# Redesigning a minibinder for a clostridial DUF3788 protein

The target was a DUF3788 domain-containing protein from Clostridia: MNWNELFDSGNQPDMEQIGDYVASSLWDDLCSHLEQEYKTVPKIEYSRCSMQPGWNVKYKKGGRALCTLYPAEGYYTCMVSIGSREAVEAEMLLEACTRYVKELYHNAGCLNGSRWLMIDVTDGDILTDVMELIGTRVQKKAGVAGKAAL

We started from this 92-residue minibinder: QSELRRALEELREQLLRLAEGDQEFEQAIEDVFEEAERLFEDPDDDADEADFEEFIFNLQSILEERPGVPRRLEELLDDFLEYFREYFRRRR

This is the structural model for those sequences.
């Protein structure tokens, strides 16, 4: 049974139910990382009008999105937005990313310097890439004195 | 608030005109703006940059499904993306 059939708009899952459906340690690893590293909590939301309808899990920090997680059986898709503010850092990180993530970045449509990466998280190397890319979304630009001092 | 509402209404109308009566495209546009209307209409609503990012992601998603998107439409979205980013930057 696919995700939207199991949890329709009138039947919101909780995080345990979502984790059980995904059935992957990569889900638990990412959620724990985001909550512990960035001191944030998940928000479970239903979308009616996107090309990705149904219940998804959002993480935010400082009013900026970190990612949106779309559950599937045995894996999940993580959407990460890479805007103009974080593009330089993200492109530097891509040198060490998997070929899969590199190709996603280069093939993503670009709107005014922003890209939205729809990353299927299926192994630990991809999970590492996701965690690195999400890190570029953190409020370093608002509070960072300058990377040039490094 | 009334400035943001006018900008959204203008963007919606221009997108619908460029859809040229493509019923599925028109409905997809309507769905995205209906959700955005709930986020941006109430002056007491604390819409943030993430809400704006979601709105733009939804628009980009429907454009990516339609090969041959007119250049004029891409230019329109670029202009409004700049406007919306500036609007929310000033609010914070």
């Amino acid at each position: 049974m696919n995700w939207n059939e199991l949890f329709d708009s009138g039947n919101q899952p909780d995080m345990e139910q979502i984790g059980d459906y995904v059935a992957s340690s990569l889900w638990d690893d990412l959620c724990s990382h985001l909550e512990q590293e960035y001191k944030t909590v998940p928000k479970i939301e239903y979308s009616r009008c996107s090309m990705q309808p149904g219940w998804n899990v959002k993480y935010k920090k400082g009013g900026r999105a970190l990612c949106t997680l779309y559950p599937a059986e045995g894996y999940y898709t993580c959407m990460v937005s890479i805007g103009s503010r974080e593009a330089v850092e993200a492109e530097m990180l891509l040198e060490a990313c998997t070929r899969y993530v590199k190709e996603l970045y280069h093939n993503a449509g670009c709107l005014n310097g922003s890209r939205w990466l729809m990353i299927d998280v299926t192994d630990g190397d991809i999970l590492t890439d996701v965690m690195e890319l999400i890190g570029t979304r953190v409020q370093k630009k608002a509070g960072v004195a300058g990377k040039a001092a490094l | 608030q009334s400035e943001l509402r006018r900008a959204l209404e203008e963007l919606r109308e221009q997108l619908l005109r460029l859809a040229e009566g493509d019923q599925e495209f028109e409905q997809a546009i309507e769905d995205v703006f209906e959700e955005a209307e709930r986020l941006f209409e109430d002056p007491d609503d604390d819409a943030d940059e993430a809400d704006f990012e979601e709105f733009i992601f939804n628009l980009q998603s429907i454009l990516e499904e339609r090969p041959g998107v007119p250049r004029r439409l891409e230019e329109l979205l670029d202009d409004f993306l700049e406007y919306f980013r500036e609007y929310f930057r000033r609010r914070r």

The site spanned several target strands and their loops, offering positive charges at K58, K60, R64 and R137, and nonpolar side chains at M51, M79, L111, W116 and M118. The binder faced it mainly with helices 3 and 4. Every structure and outcome here came from a prediction model, so real binding may differ.

Each round altered the incumbent, the best design up to that point.

## A50Y

We began with A50Y, and predicted affinity decreased sharply. This helix 3 alanine had nestled against target R64 and A65, its backbone hydrogen-bonded to G63. With tyrosine, the model could not place the binder reliably, perhaps because the ring had no room. The starting design stayed.

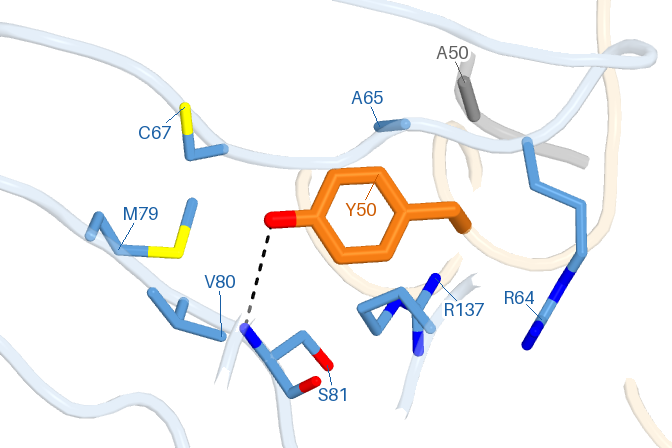
A50Y near target R64, A65 and M79, with the old side chain gray, the new one orange and target residues blue. These views use one predicted model apiece and draw its polar contacts as dashes; the text follows the consensus of the predictions, so the two can differ.

## D48A

With D48A, computed binding went down steeply. The binder's loop aspartate had formed a salt bridge with target K60 and rested against G63. Alanine cannot pair with a lysine, which may be why no dependable complex emerged. We kept the aspartate.

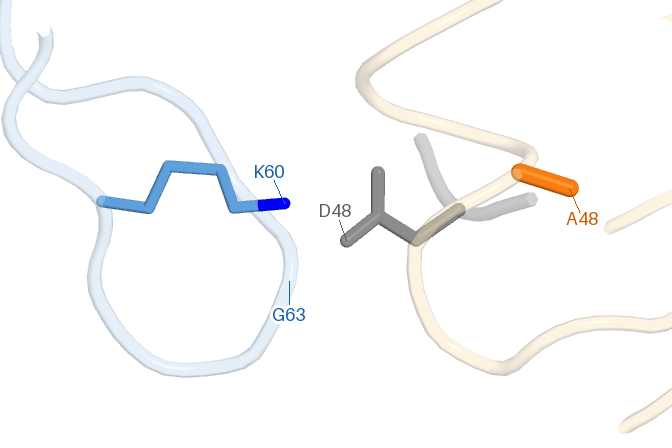
D48A, overlaid on the earlier pose, beside target K60 and G63.

## E49K

E49K came out far behind in the prediction and was dropped. On helix 3, the glutamate had paired with the target's R64 and R85. Lysine probably turned that attraction into repulsion, though the variant's position was too uncertain to inspect.

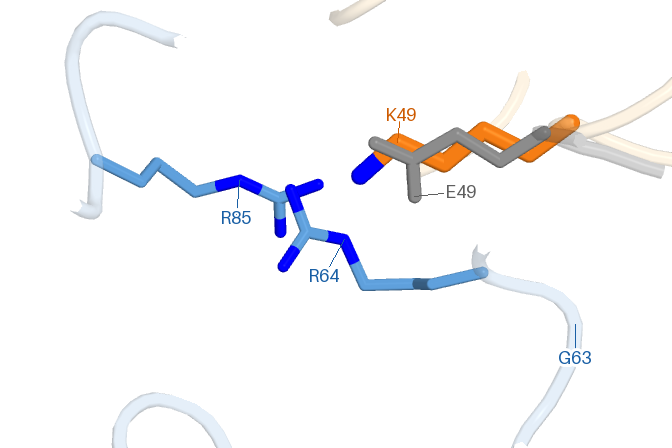
E49K, superimposed on the earlier pose, with target G63, R64 and R85.

## E65Q + L77A

The pair E65Q + L77A ranked about level with the incumbent, which stayed. On helix 3, E65 had leaned on target M51, which glutamine only grazed. On helix 4, shortening L77 removed its contact with target L111. Neither contact seemed essential.

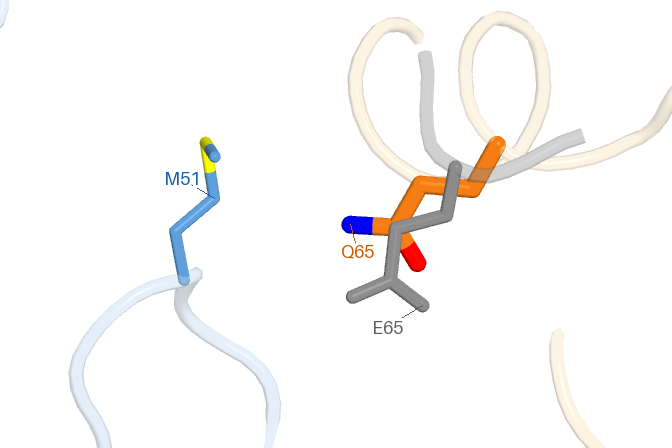
E65Q next to target M51.

## E65L

For E65L, predicted affinity hardly moved. Leucine might seem a natural partner for target M51, but it made no lasting contact with the target. Position 65 looked peripheral, and the incumbent held.

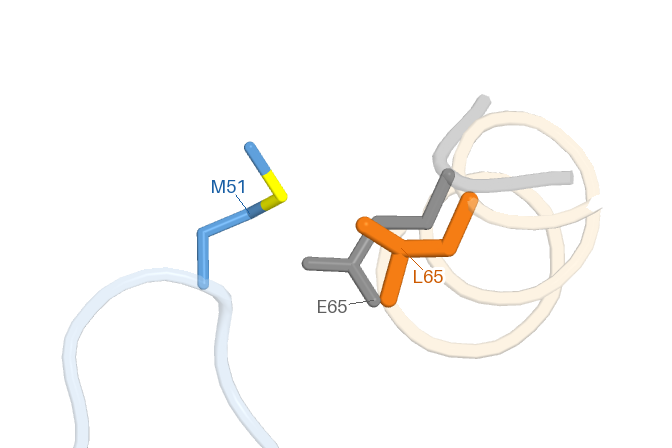
E65L and target M51.

## E35K + E53Q + E82R

Together, E35K + E53Q + E82R ranked far lower and were discarded. Binder E53, on helix 3, had formed salt bridges with target R64 and R137 and a hydrogen bond to the A65 backbone. E35 on helix 2 and E82 on helix 4 had only brushed the target. No reliable pose remained. Making the binder more positive plausibly hurt against this basic site, but we could not single out one change.

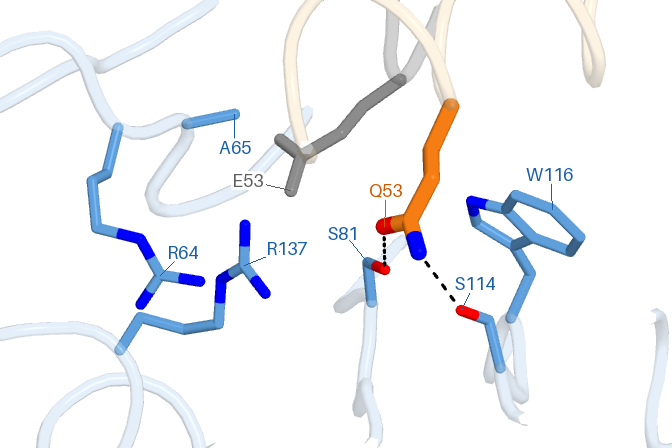
E53Q among target R64, A65, W116 and R137.

## E49W + E53D

Computed binding went down heavily with E49W + E53D, leaving the incumbent in place. Both binder glutamates had paired with target arginines. Tryptophan removed one charge and added bulk, while aspartate shortened the reach of the other. Either could explain why the model found no convincing complex.

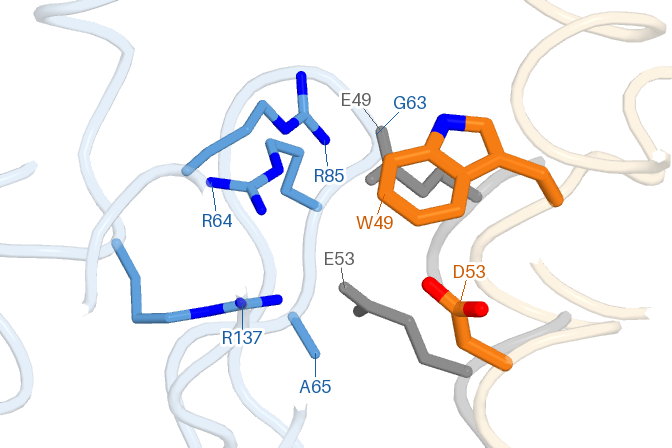
E49W + E53D, laid over the earlier pose, near target R64, R85 and R137.

## N58F + Q60F + E82S

N58F + Q60F + E82S came out ahead in the prediction and became the incumbent. On helix 3, N58 had scarcely reached target C49, whereas phenylalanine packed against C49 and M51. Q60 had lain against target W116, and its replacement settled on G109 and L111. Binder S82, like the glutamate before it, just skimmed target N112.

Covering nonpolar loop surface with rings was a plausible source of the gain, although no change was tested alone. Salt bridges also shifted: binder D45 and D51 picked up target K43 and K60, respectively, while binder E49 let go of R64.

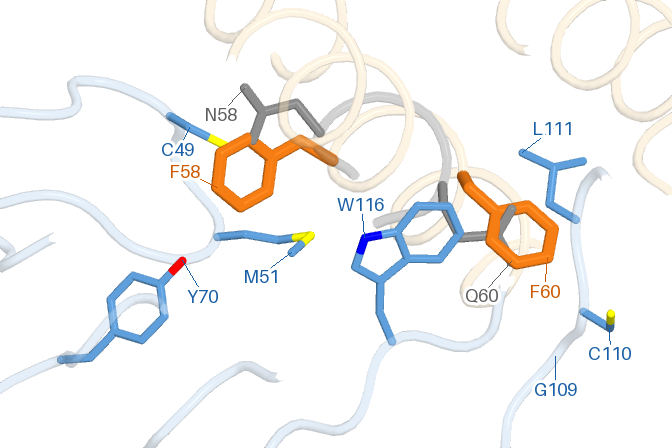
N58F and Q60F with target C49, M51, G109, L111 and W116.

## V32A + A50M + F58L

Predicted affinity decreased greatly with V32A + A50M + F58L, and we set them aside. Binder V32 had only glanced off target C49, A50 had sat against A65, and F58 had covered C49 and M51. The variant could not be placed with confidence. Crowding at position 50 would echo the tyrosine result, but losing the ring at 58 could also have mattered.

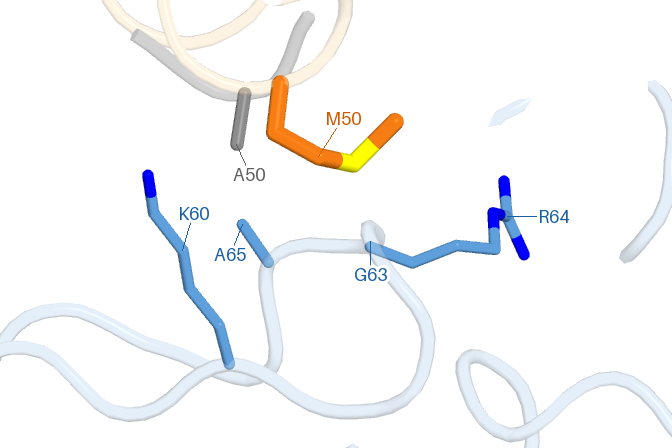
A50M beside target K60, G63, R64 and A65.

## I56M

With I56M, predicted affinity increased, giving us a new incumbent. By then, this helix 3 isoleucine made only marginal contact with target L111. Methionine packed against target W116, probably because its longer, flexible chain could fit along the indole ring. Elsewhere, binder D48 gained a salt bridge to target K43, while D51 lost its bridge to K60.

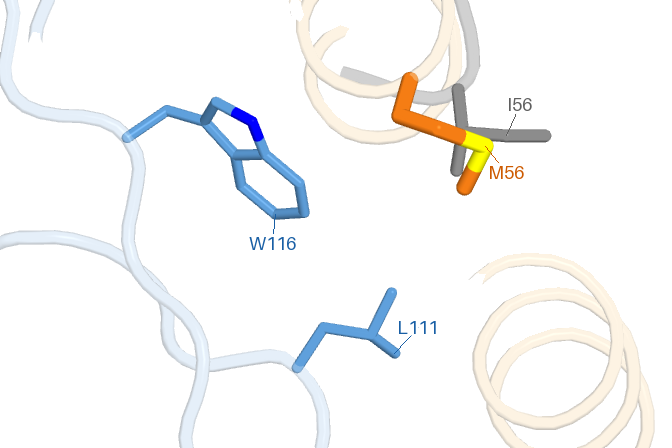
I56M with target L111 and W116.

## E54L + F57E + F58Y

E54L + F57E + F58Y ranked much worse and went no further. All three sat on helix 3. E54 had made a salt bridge to target K58 and a hydrogen bond to Y70, F57 had packed on W116 and M118, and F58 on C49, M51 and Q52. No trustworthy pose survived. Removing a charge partner and placing an acid on a nonpolar patch both looked costly, while the tyrosine's role remained unknown.

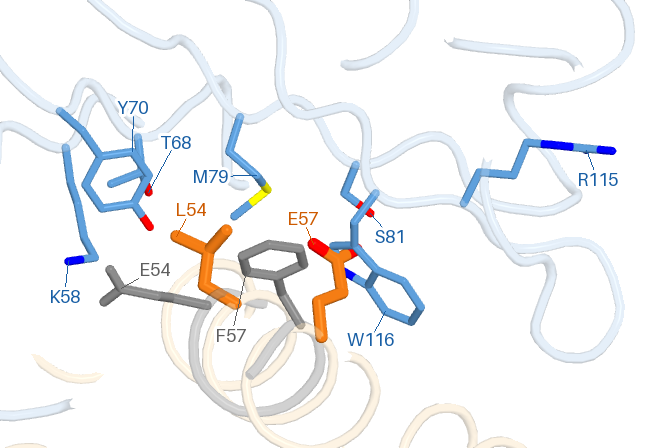
E54L and F57E, overlaid on the earlier pose, with target K58, Y70, M79 and W116.

## E35M + D48A + R92Q

The combination E35M + D48A + R92Q came out behind in the prediction, so the incumbent stood. Binder E35 had packed against target S47 and R48 and hydrogen-bonded to the R48 backbone, whereas methionine lay against C49. Alanine at 48 gave up salt bridges to target K43 and K60. At the binder's C-terminus, glutamine kept the contacts with target G62 and G63 but left R64. The lost polar interactions may have outweighed any relief from repulsion between arginines.

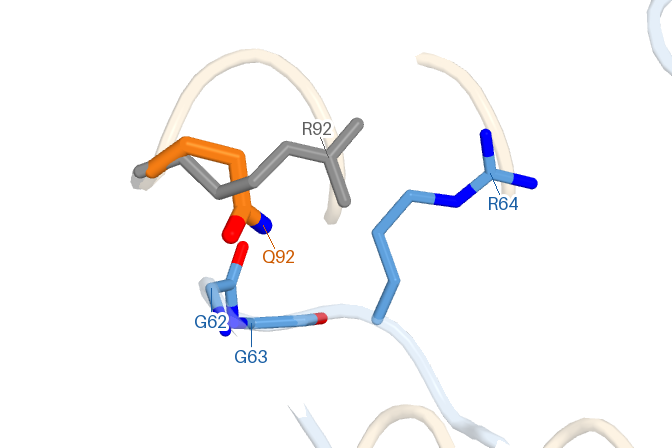
R92Q by target G62, G63 and R64.

## E53D + R92Q

With E53D + R92Q, computed binding went down a long way, and neither was kept. In the incumbent, binder E53 hydrogen-bonded to target S81 and W116. Aspartate kept the S81 bond and gained a salt bridge to R137, but lost the hydrogen bonding to W116. Binder Q92 now scarcely reached target G62 and G63. Evidently a new salt bridge did not guarantee a better design.

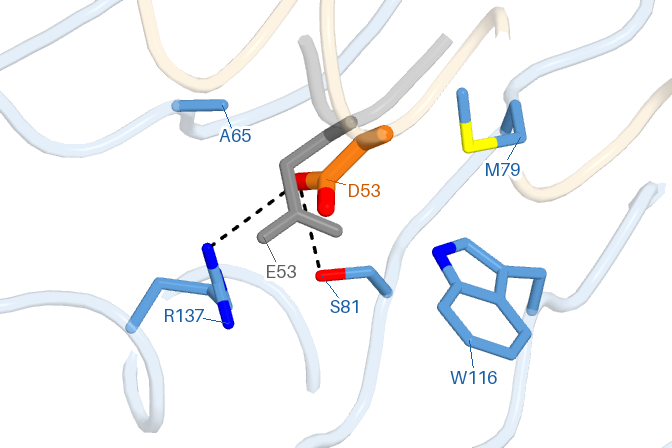
E53D with target S81, W116 and R137.

## F60L

F60L ranked lower, and phenylalanine stayed. Its ring had spanned target G109, C110, L111 and W116, while leucine reached only L111 and W116. Binder E64 also lost its hydrogen bond to the target's G109 backbone. This isolated change suggested that the patch rewarded a broad ring over a smaller nonpolar group.

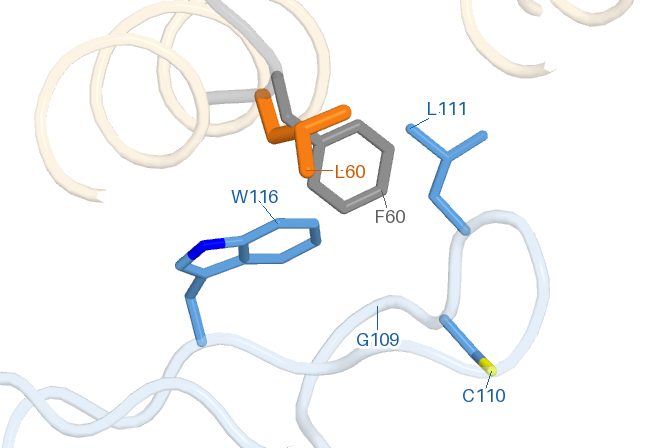
F60L against target G109, C110, L111 and W116.

## E35K + E53D

For E35K + E53D, predicted affinity decreased substantially, and we retained the incumbent. Lysine at 35 lost the contact with target R48, possibly through repulsion, and only brushed S47. Binder D53 still hydrogen-bonded to target S81 and W116, so its own contacts explained little. Farther off, binder D48 lost its salt bridges to target K43 and K60.

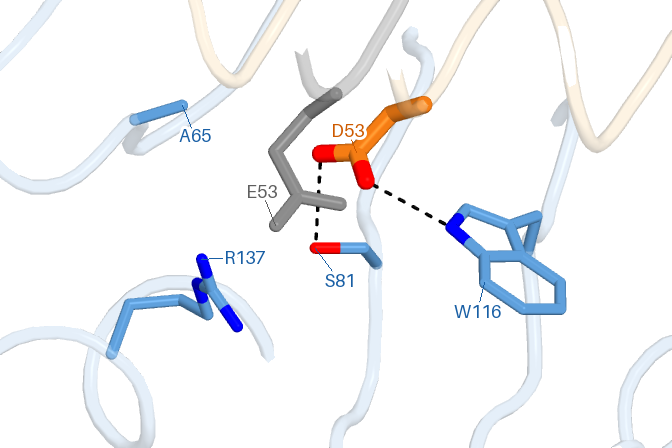
E53D amid target A65, S81, W116 and R137.

## E74F

E74F left computed binding essentially unchanged and was not adopted. On helix 4, the ring only grazed target L111, just as the glutamate had. Binder E64 again lost its bond to target G109, hinting that this bond mattered little.

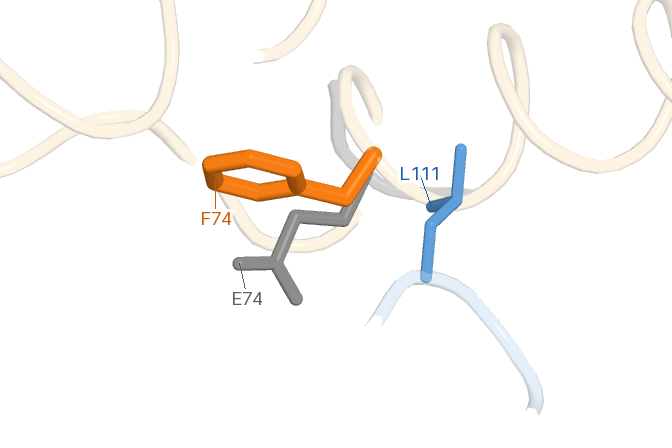
E74F near target L111.

## E35L + R85T

E35L + R85T ranked far worse, so the incumbent remained. Like methionine earlier, leucine at 35 traded target S47 and R48 for C49. On helix 4, the binder's R85 had hydrogen-bonded to target S81 and S114, and the much shorter threonine lost steady contact. Either loss of polar anchoring could have contributed.

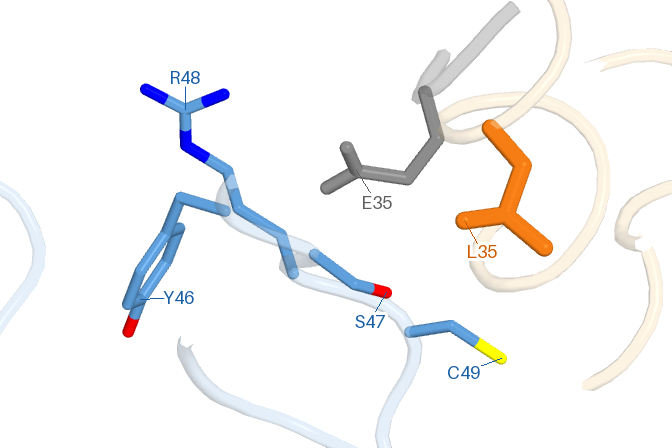
E35L alongside target Y46, S47, R48 and C49.

## D31E + D46P

With D31E + D46P, computed binding went up, and both were carried forward. On helix 2, D31 had made no consistent contact. Glutamate, one carbon longer, packed against target S50 and hydrogen-bonded to its side chain and backbone. In the binder's loop, D46 had only skimmed target K43, and proline made no stable contact, though it may have stiffened the loop. The pair prevailed even as binder D48 and D51 lost salt bridges to target K43, and the credit could not be divided.

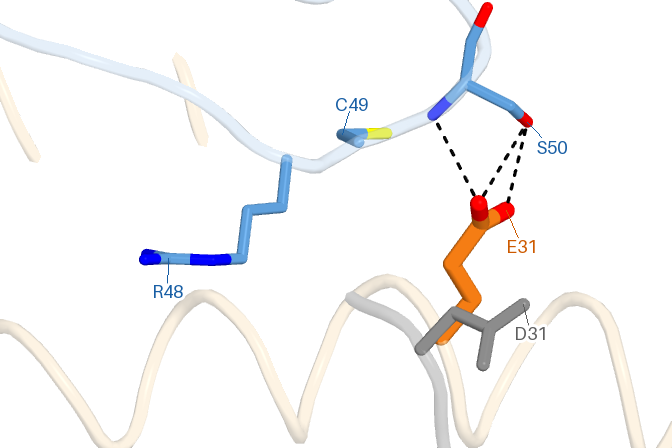
D31E with target R48, C49 and S50.

## The resulting design

The best design overall carried D31E + D46P + I56M + N58F + Q60F + E82S: QSELRRALEELREQLLRLAEGDQEFEQAIEEVFEEAERLFEDPDDPADEADFEEFMFFLFSILEERPGVPRRLEELLDDFLSYFREYFRRRR

It ranked far higher than the starting design, with a confidently predicted interface.

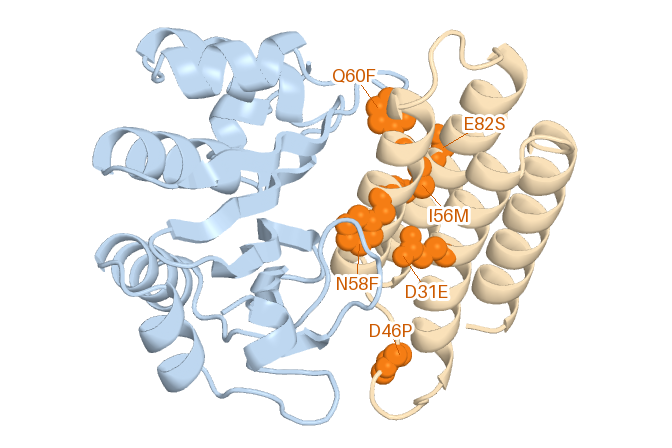
The final complex, with the target pale blue, the binder pale orange and side chains that differ from the start as orange spheres.

## What this target wants

The predictions favored a nonpolar core on helix 3: flexible M56 on target W116, F57 on W116 and M118, F58 on C49 and M51, and a broad ring at 60 over target G109 to L111. Methionine at 56 and phenylalanine at 60 had direct support from single changes.

Around that core, they favored acids, with binder D48 facing target K60, E49 facing R137, E54 facing K58 and Y70, and E53 bonding to S81 and W116. Binder E31 and E35 held the target's S47 to S50 loop, and binder R85 reached S81 and S114. Apart from D48 and E49, the evidence for these came from combined changes.

The things to avoid, by these predictions, were bulk at binder position 50, removing the charge at 48 and reversing it at 49. Every variant replacing binder E35 or E53 also fell behind, while nonpolar substitutions at the fringe positions 65 and 74 brought no computed gain.